Side-chain substitutions in a nanobody designed against an archaeal AbiEi family antitoxin domain

Target, a type IV toxin-antitoxin system AbiEi family antitoxin domain-containing protein: MSKLKITEEVLKAVESSPFGIASLEVLGSLQLCSFPTLKTTISRLNRAGRIIRVKRGVYSATPVRDPYALAQAIFGGYVGFSGALYLHKLNTEMPFTIIIVTPHLSKTRSFGEYEFRAVALGDRAVGFERLGNCNVSTRAKTLFDCLYLPHYSIEGQKLVEAFSQAKLERKEWKEFEYYVKKFAGKKAAVDMFEVKKLIQRS

Starting nanobody: EVQLVESGGGQVETGGSLRLSCQASGSTSDLNLMAWFRQRPGKEREFVATIFNILGLITYGSSVKGRFTISRDNAKSTVYLQMNSLKPEDTAVYYCYAKSDDGESWGQGTQVTVSS

Predicted complex (target, then binder):
């Protein structure tokens, strides 16, 4: 296969991968060419801007097709905070910074117009569900995390308005209260229960 | 305990503006929120605006949203209520309120009168 043919086939393989994201290992398993030739081809495509190296051995098509899937592929956790608000349709504005909650990784990466941020929450890195193409904090966990670490949230008034309109169910409020009791300090817990009351009265 | 002193009330014509102040003293480090309530003639006390310690969250009663602005000066332990586009219906005694770990505190109230 000519170098031009190999280059086109490798590019198409990246573009055809789930979410336009491919590992070097998976690309190698396709046996399009020798592994040294694959690595050279990938390096050339990346330097030319035809694909983006997102971390060692992982590449994305350009432009980024699904920034949430990309962030999750990079960091392995679940979408939280403003991204979770967007994916749950609690906020109509897509966030510029996409936050992945992890147990222990804290790291920031930038690709194109997106900032991807891993936030380590230790034993608080719980309370997620499958939503479409990614793992996302539940609505209850999203509220807790946004109150606990507001730097990663949307503006506080918008947060309250969003959850007032969401009309969380009794089970979801019990889940929120569980996180407050388990993870918040005494003063923060009092404040978070006041916010719950405010949301429910609306 | 927290003591609250309101000021800034008075008389103004319809469409006018007033700025109320509420200075908190005492155990102010434990405040969870400060708020304004009002009592119109012959009516029960009603919510006007709150500013929470958490996130600096602010909420307004529906009748004042867009016209009133609550703000805070943490250095002075003071909360303000900027009242714009005043209507005769805004005539009331305005009360400052604070909630802390130790309980609730109310100010003595300040009269606002909006003439036609």
């Amino acid at each position: 296969m000519s170098k031009l043919k190999i280059t086109e086939e490798v590019l198409k393989a990246v573009e055809s991968s789930p979410f336009g994201i491919a590992s070097l290992e998976v690309l190698g398993s396709l046996q399009l060419c020798s592994f040294p030739t694959l690595k050279t081809t990938i390096s050339r495509l990346n330097r030319a801007g035809r694909i983006i190296r997102v971390k060692r051995g992982v590449y994305s098509a350009t432009p980024v097709r699904d920034p949430y899937a990309l962030a999750q592929a990079i960091f392995g956790g679940y979408v939280g905070f403003s991204g979770a608000l967007y994916l749950h349709k609690l906020n109509t504005e897509m966030p510029f910074t996409i936050i992945i909650v992890t147990p222990h990784l804290s790291k920031t990466r930038s690709f194109g117009e997106y900032e991807f941020r891993a936030v380590a929450l230790g034993d608080r890195a719980v309370g997620f569900e499958r939503l479409g193409n990614c793992n996302v904090s539940t609505r209850a966990k999203t509220l807790f995390d946004c109150l606990y670490l507001p730097h990663y949230s949307i503006e506080g008034q918008k947060l309250v308005e969003a959850f007032s309109q969401a009309k969380l169910e009794r089970k979801e409020w019990k889940e929120f209260e569980y996180y407050v009791k388990k993870f918040a300090g005494k003063k923060a817990a009092v404040d978070m229960f006041e916010v719950k009351k405010l949301i429910q009265r609306s | 305990e927290v003591q609250l002193v309101e000021s800034g009330g008075g008389q103004v014509e319809t469409g006018g503006s007033l700025r109320l102040s509420c200075q908190a003293s005492g155990s102010t480090s434990d405040l969870n929120l400060m708020a304004w309530f009002r009592q119109r003639p012959g009516k029960e006390r009603e919510f006007v605006a709150t500013i929470f310690n958490i996130l600096g969250l602010i909420t307004y009663g529906s009748s004042v949203k867009g016209r009133f602005t609550i703000s805070r000066d943490n250095a002075k332990s003071t909360v303000y209520l900027q009242m714009n586009s005043l209507k005769p219906e805004d005539t009331a005694v305005y009360y400052c309120y604070a909630k802390s770990d130790d309980g609730e505190s109310w100010g003595q109230g300040t009269q606002v009168t909006v003439s036609s």

The site lay on a helical surface of the target, where the hydrophobic Leu147, Val160, Val195 and Leu198 sat among charged residues such as Glu161, Lys187, Asp191 and Glu194. The starting nanobody covered the hydrophobic part with CDR2 and made polar contacts through CDR1, CDR3 and the framework. All structures and outcomes here were computed, with each sequence change judged from a predicted complex and none measured. Residues are numbered sequentially along each chain, without an antibody numbering scheme.

The first mutant carried Asp101Ile in CDR3, and the modelled interface improved greatly. Aspartate had only grazed the target's Lys187, whereas isoleucine packed against both Lys186 and Lys187, probably exploiting the hydrocarbon stems of these lysines. The nanobody's Asn32 also gained a hydrogen bond to the Lys187 backbone. This mutant became the running best.

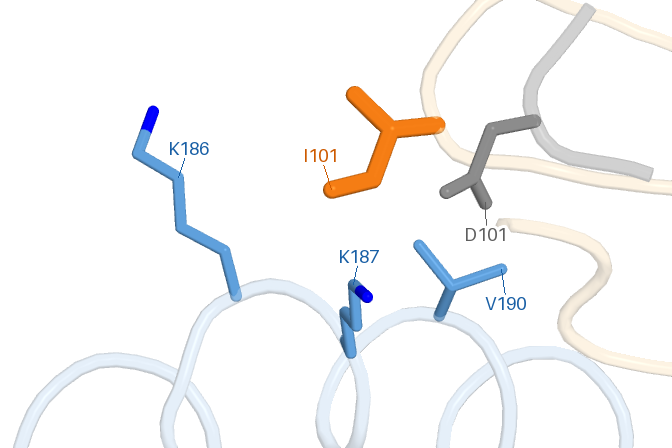
Asp101Ile beside target Lys186, Lys187 and Val190, with the old side chain in gray, the new one in orange and target residues in blue. Each close-up shows one of several predicted models, with close polar atoms joined by dashes; the discussion ignores those that don't recur across predictions.

Ile101Glu made the modelled interface deteriorate sharply. Glutamate lost the packing and made only glancing contact with the target's Lys186, Lys187 and Val190. An acid might seem a natural partner for two lysines, but no salt bridge formed, suggesting that nonpolar contact mattered more here. Ile101 was retained.

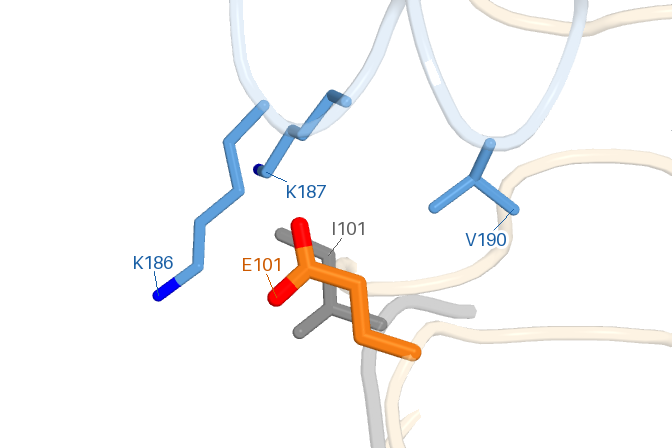
Ile101Glu with target Lys186, Lys187 and Val190.

With Phe52Ile in CDR2, the modelled interface again deteriorated greatly. The ring had lain across the target's Asp191, Glu194, Val195 and Leu198, while isoleucine reached only Asp191. New contacts from the nanobody's Ser29 and Leu57 did not compensate. A broad side chain appeared necessary to span this stretch of helix, and Phe52 stayed.

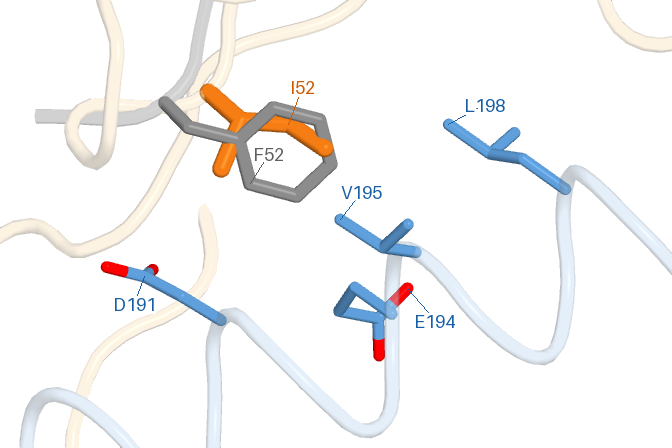
Phe52Ile with target Asp191, Glu194, Val195 and Leu198.

Combining Leu55Asn in CDR2 with Ile101Gln caused a large deterioration, and the mutant could not be placed reliably on the target. In the running best, Leu55 packed against the target's Leu147, Asp191 and Met192, and Ile101 against the two lysines. Both substitutions put a polar amide where a hydrocarbon had packed, but their effects could not be separated. Neither was kept.

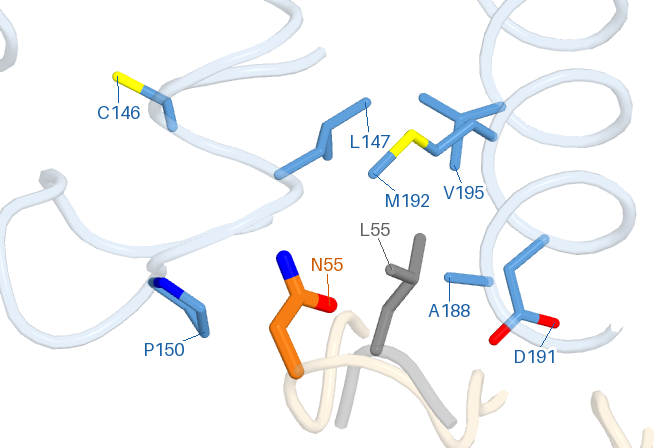
Leu55Asn with nearby target residues, including Leu147, Asp191 and Met192.

The modelled interface deteriorated with Ile101Phe. The ring packed against the target's Lys186 and Val190 but gave up Lys187, while the nanobody's Leu57 gained contact with Val195. Hydrophobicity alone was apparently insufficient at position 101, where the more compact isoleucine was retained.

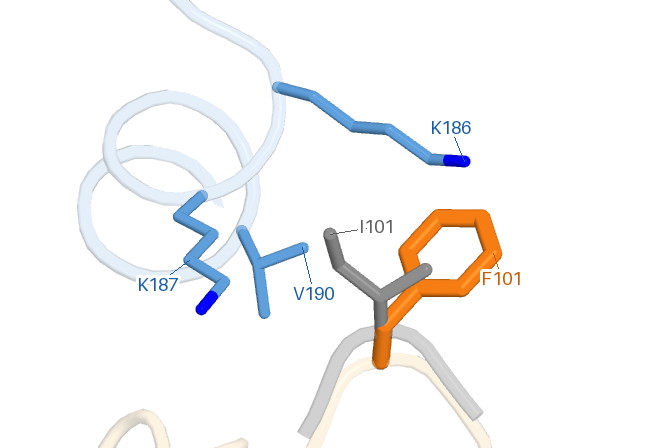
Ile101Phe with target Lys186, Lys187 and Val190.

Leu33His in CDR1 left the modelled interface essentially unchanged. Histidine preserved the packing against the target's Glu194 and added a hydrogen bond to Asp191. Meanwhile, the nanobody's Lys99 lost both its salt bridge to Glu194 and its proximity to the like-charged Lys197. These gains and losses may have cancelled, and Leu33 remained.

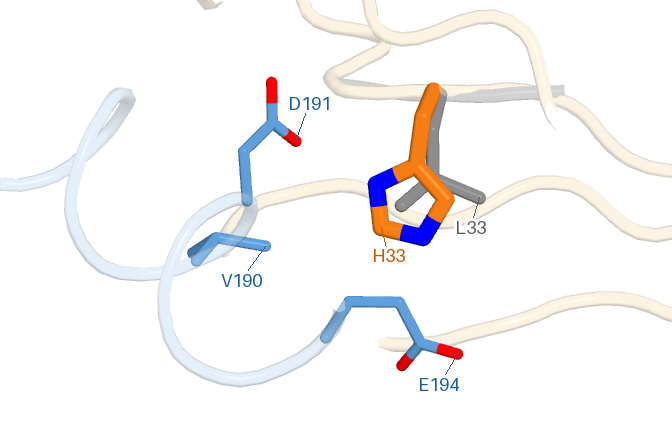
Leu33His with target Val190, Asp191 and Glu194.

A mutant pairing Asn32Arg in CDR1 with Leu57Val in CDR2 showed a deterioration of the modelled interface. Asn32 had hydrogen-bonded to the target's Asp191 and to the Lys187 backbone. Arginine made a salt bridge to Asp191, but lost the backbone bond and brought positive charge close to Lys187. Val57 kept leucine's contact with the target's Gly156 and added Val160. Either substitution could have been responsible, and both were discarded.

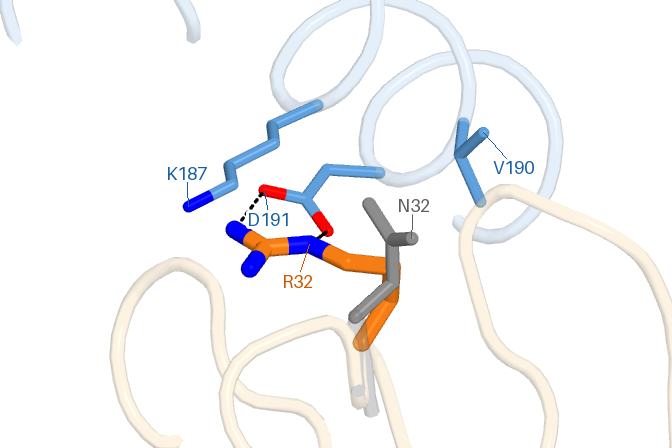
Asn32Arg with target Lys187, Val190 and Asp191.

After Asp30Arg in CDR1, the modelled interface deteriorated severely, and no dependable binding arrangement was predicted. Asp30 had formed a salt bridge with the target's Lys187, so reversing its charge presumably turned attraction into repulsion. The aspartate was kept.

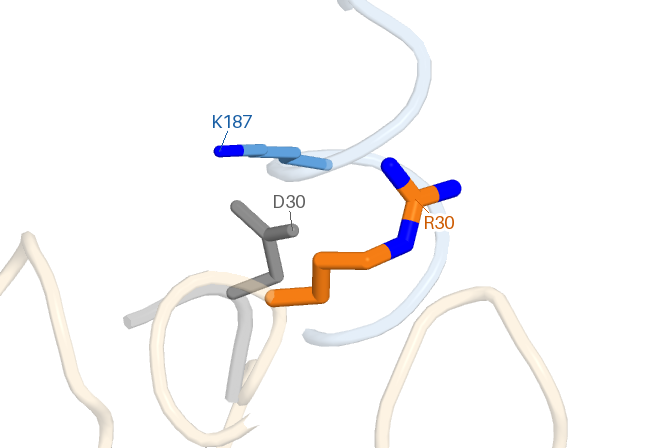
Asp30Arg, overlaid on the earlier design's pose, with target Lys187.

Ser29Asp in CDR1 and Leu55Ile together improved the modelled interface. Neither serine nor aspartate at position 29 touched the target consistently. Ile55 exchanged contact with the target's Leu147 for Ala188, while preserving the packing against Asp191 and Met192 and the backbone hydrogen bond to Asp191. Better fit at position 55 or added negative charge near a lysine-rich surface could each have helped, but neither was tested alone. Both were carried into the new running best.

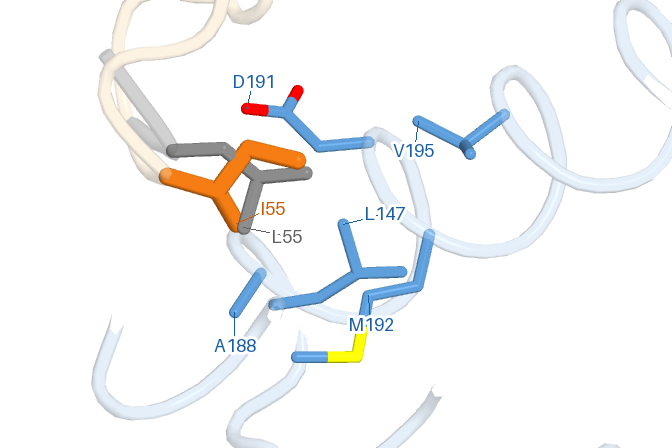
Leu55Ile with target Leu147, Ala188, Asp191, Met192 and Val195.

Introducing Leu57His with Ile101Trp led to a large deterioration, leaving the nanobody's position on the target uncertain. Leu57 had rested against the target's Gly156, and Ile101 against Lys186. Excess bulk at position 101 would be consistent with the phenylalanine result, although the more polar histidine could also have contributed. The running best was unchanged.

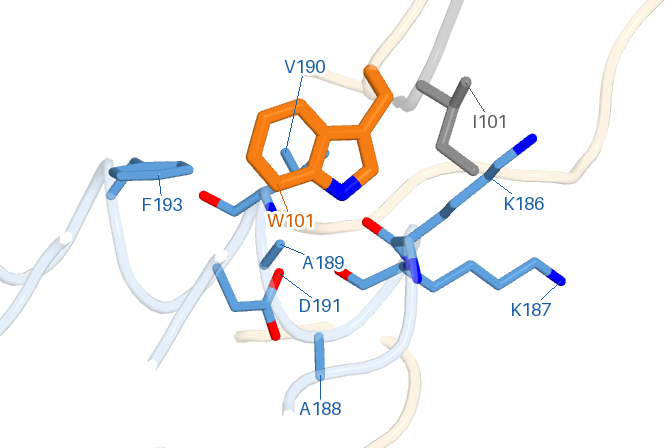
Ile101Trp, overlaid on the earlier design's pose, with nearby target residues including Lys186, Lys187 and Val190.

Asp102Lys in CDR3 made no appreciable difference to the modelled interface. Neither side chain held a contact with the target, which probably explains why this charge reversal was tolerated when the one at position 30 was not. It was not carried forward.

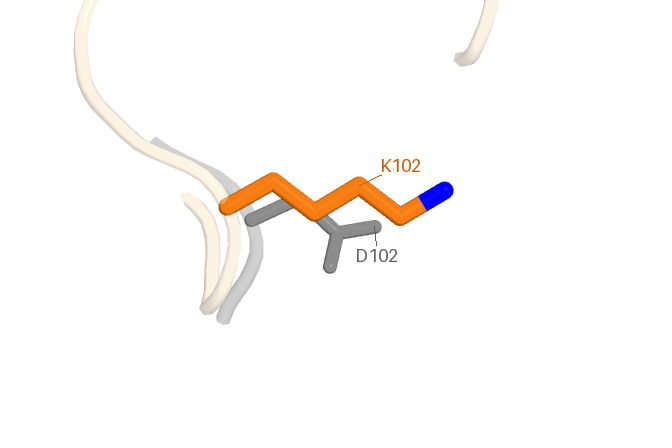
Asp102Lys, with no target residue near enough to be drawn.

The CDR2 substitution Ile58Gln produced a marked deterioration of the modelled interface. Isoleucine had merely brushed the target's Gln157, and glutamine brushed Gln157 and Gly156, so direct contacts did not explain the result. Elsewhere in the nanobody, Asn32 lost both hydrogen bonds to the target and Phe47 lost contact with Leu198, while Leu57 gained Leu147 and Val195. Ile58 may therefore have helped to position the loop, and it was retained.

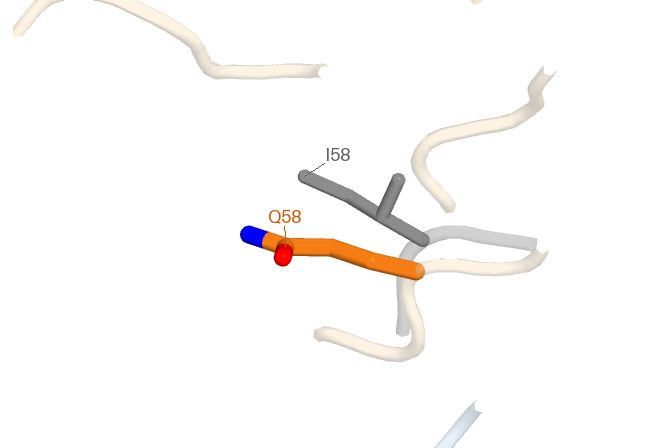
Ile58Gln, with no target residue within drawing range.

At the adjacent position, Thr59Ile improved the modelled interface. Threonine had packed only against the target's Val160, whereas isoleucine also reached Gln157 and Leu198. Replacing the hydroxyl with a larger hydrocarbon group probably filled the space between two target helices more completely. This mutant took over as the running best.

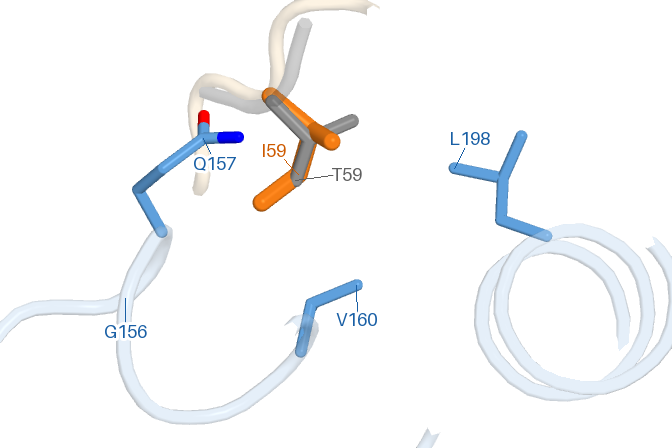
Thr59Ile with target Gly156, Gln157, Val160 and Leu198.

When Leu57Val was made on its own, the modelled interface deteriorated. Both residues packed against the target's Gly156, so the contacts offered no clear explanation, though the shorter valine may have covered it less well. Valine might thus also have contributed to the earlier loss seen with Asn32Arg. Leu57 was kept.

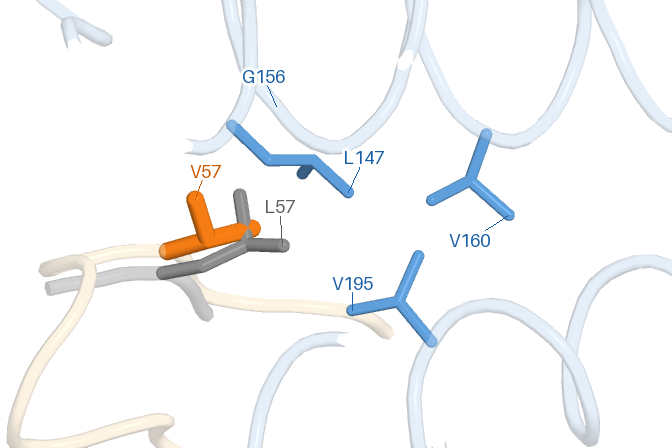
Leu57Val with target Leu147, Gly156, Val160 and Val195.

With Ile54Tyr in CDR2, the modelled interface stayed about the same. Tyrosine maintained the packing against the target's Lys187 and Asp191 and the backbone hydrogen bond to Asp191. It lost Ala188, while the nanobody's Asp30 gained packing against Lys187. The ring seemed to be accommodated without benefit, and Ile54 remained.

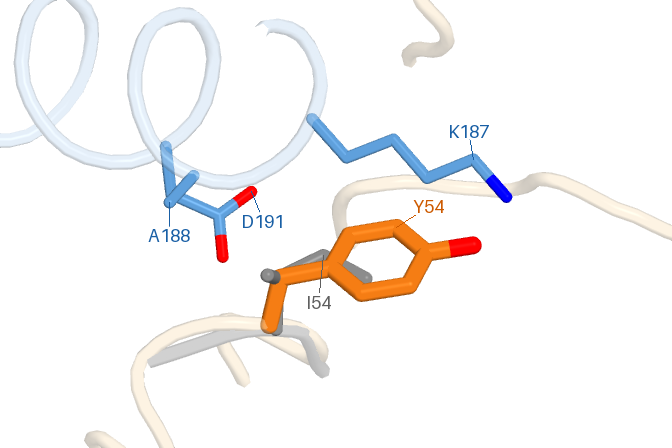
Ile54Tyr with target Lys187, Ala188 and Asp191.

The best design overall carried Ser29Asp, Leu55Ile, Thr59Ile and Asp101Ile. Its modelled interface was greatly improved over the start and was predicted with confidence.

Final nanobody: EVQLVESGGGQVETGGSLRLSCQASGSTDDLNLMAWFRQRPGKEREFVATIFNIIGLIIYGSSVKGRFTISRDNAKSTVYLQMNSLKPEDTAVYYCYAKSIDGESWGQGTQVTVSS

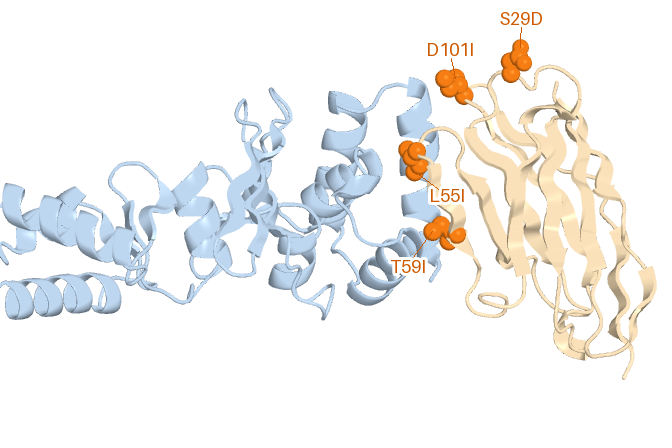
The final complex, with the target in pale blue, the nanobody in pale orange and the side chains that differ from the start as orange spheres.

Overall, the predictions favored well-fitted hydrophobic side chains bordered by specific polar contacts. The preferred nanobody had a broad ring at position 52 over the target's Val195 and Leu198, isoleucine at 59 against Val160 and Leu198, and isoleucine at 101 along Lys186 and Lys187. Leucine was preferred to valine at 57, and isoleucine to glutamine at 58 despite little direct contact. Aliphatic residues at 54 and 55 packed around the target's Asp191 and hydrogen-bonded to it through their backbones, with tyrosine also tolerated at 54. An acid at 30 paired with the target's Lys187, and Asn32 linked the Lys187 backbone to Asp191. The nanobody's Lys65 and Lys99 formed salt bridges with Glu161 and Glu194, although neither lysine was varied. The predictions disfavored positive charge at position 30, an acid or an aromatic ring at 101, and smaller side chains at 52 and 57.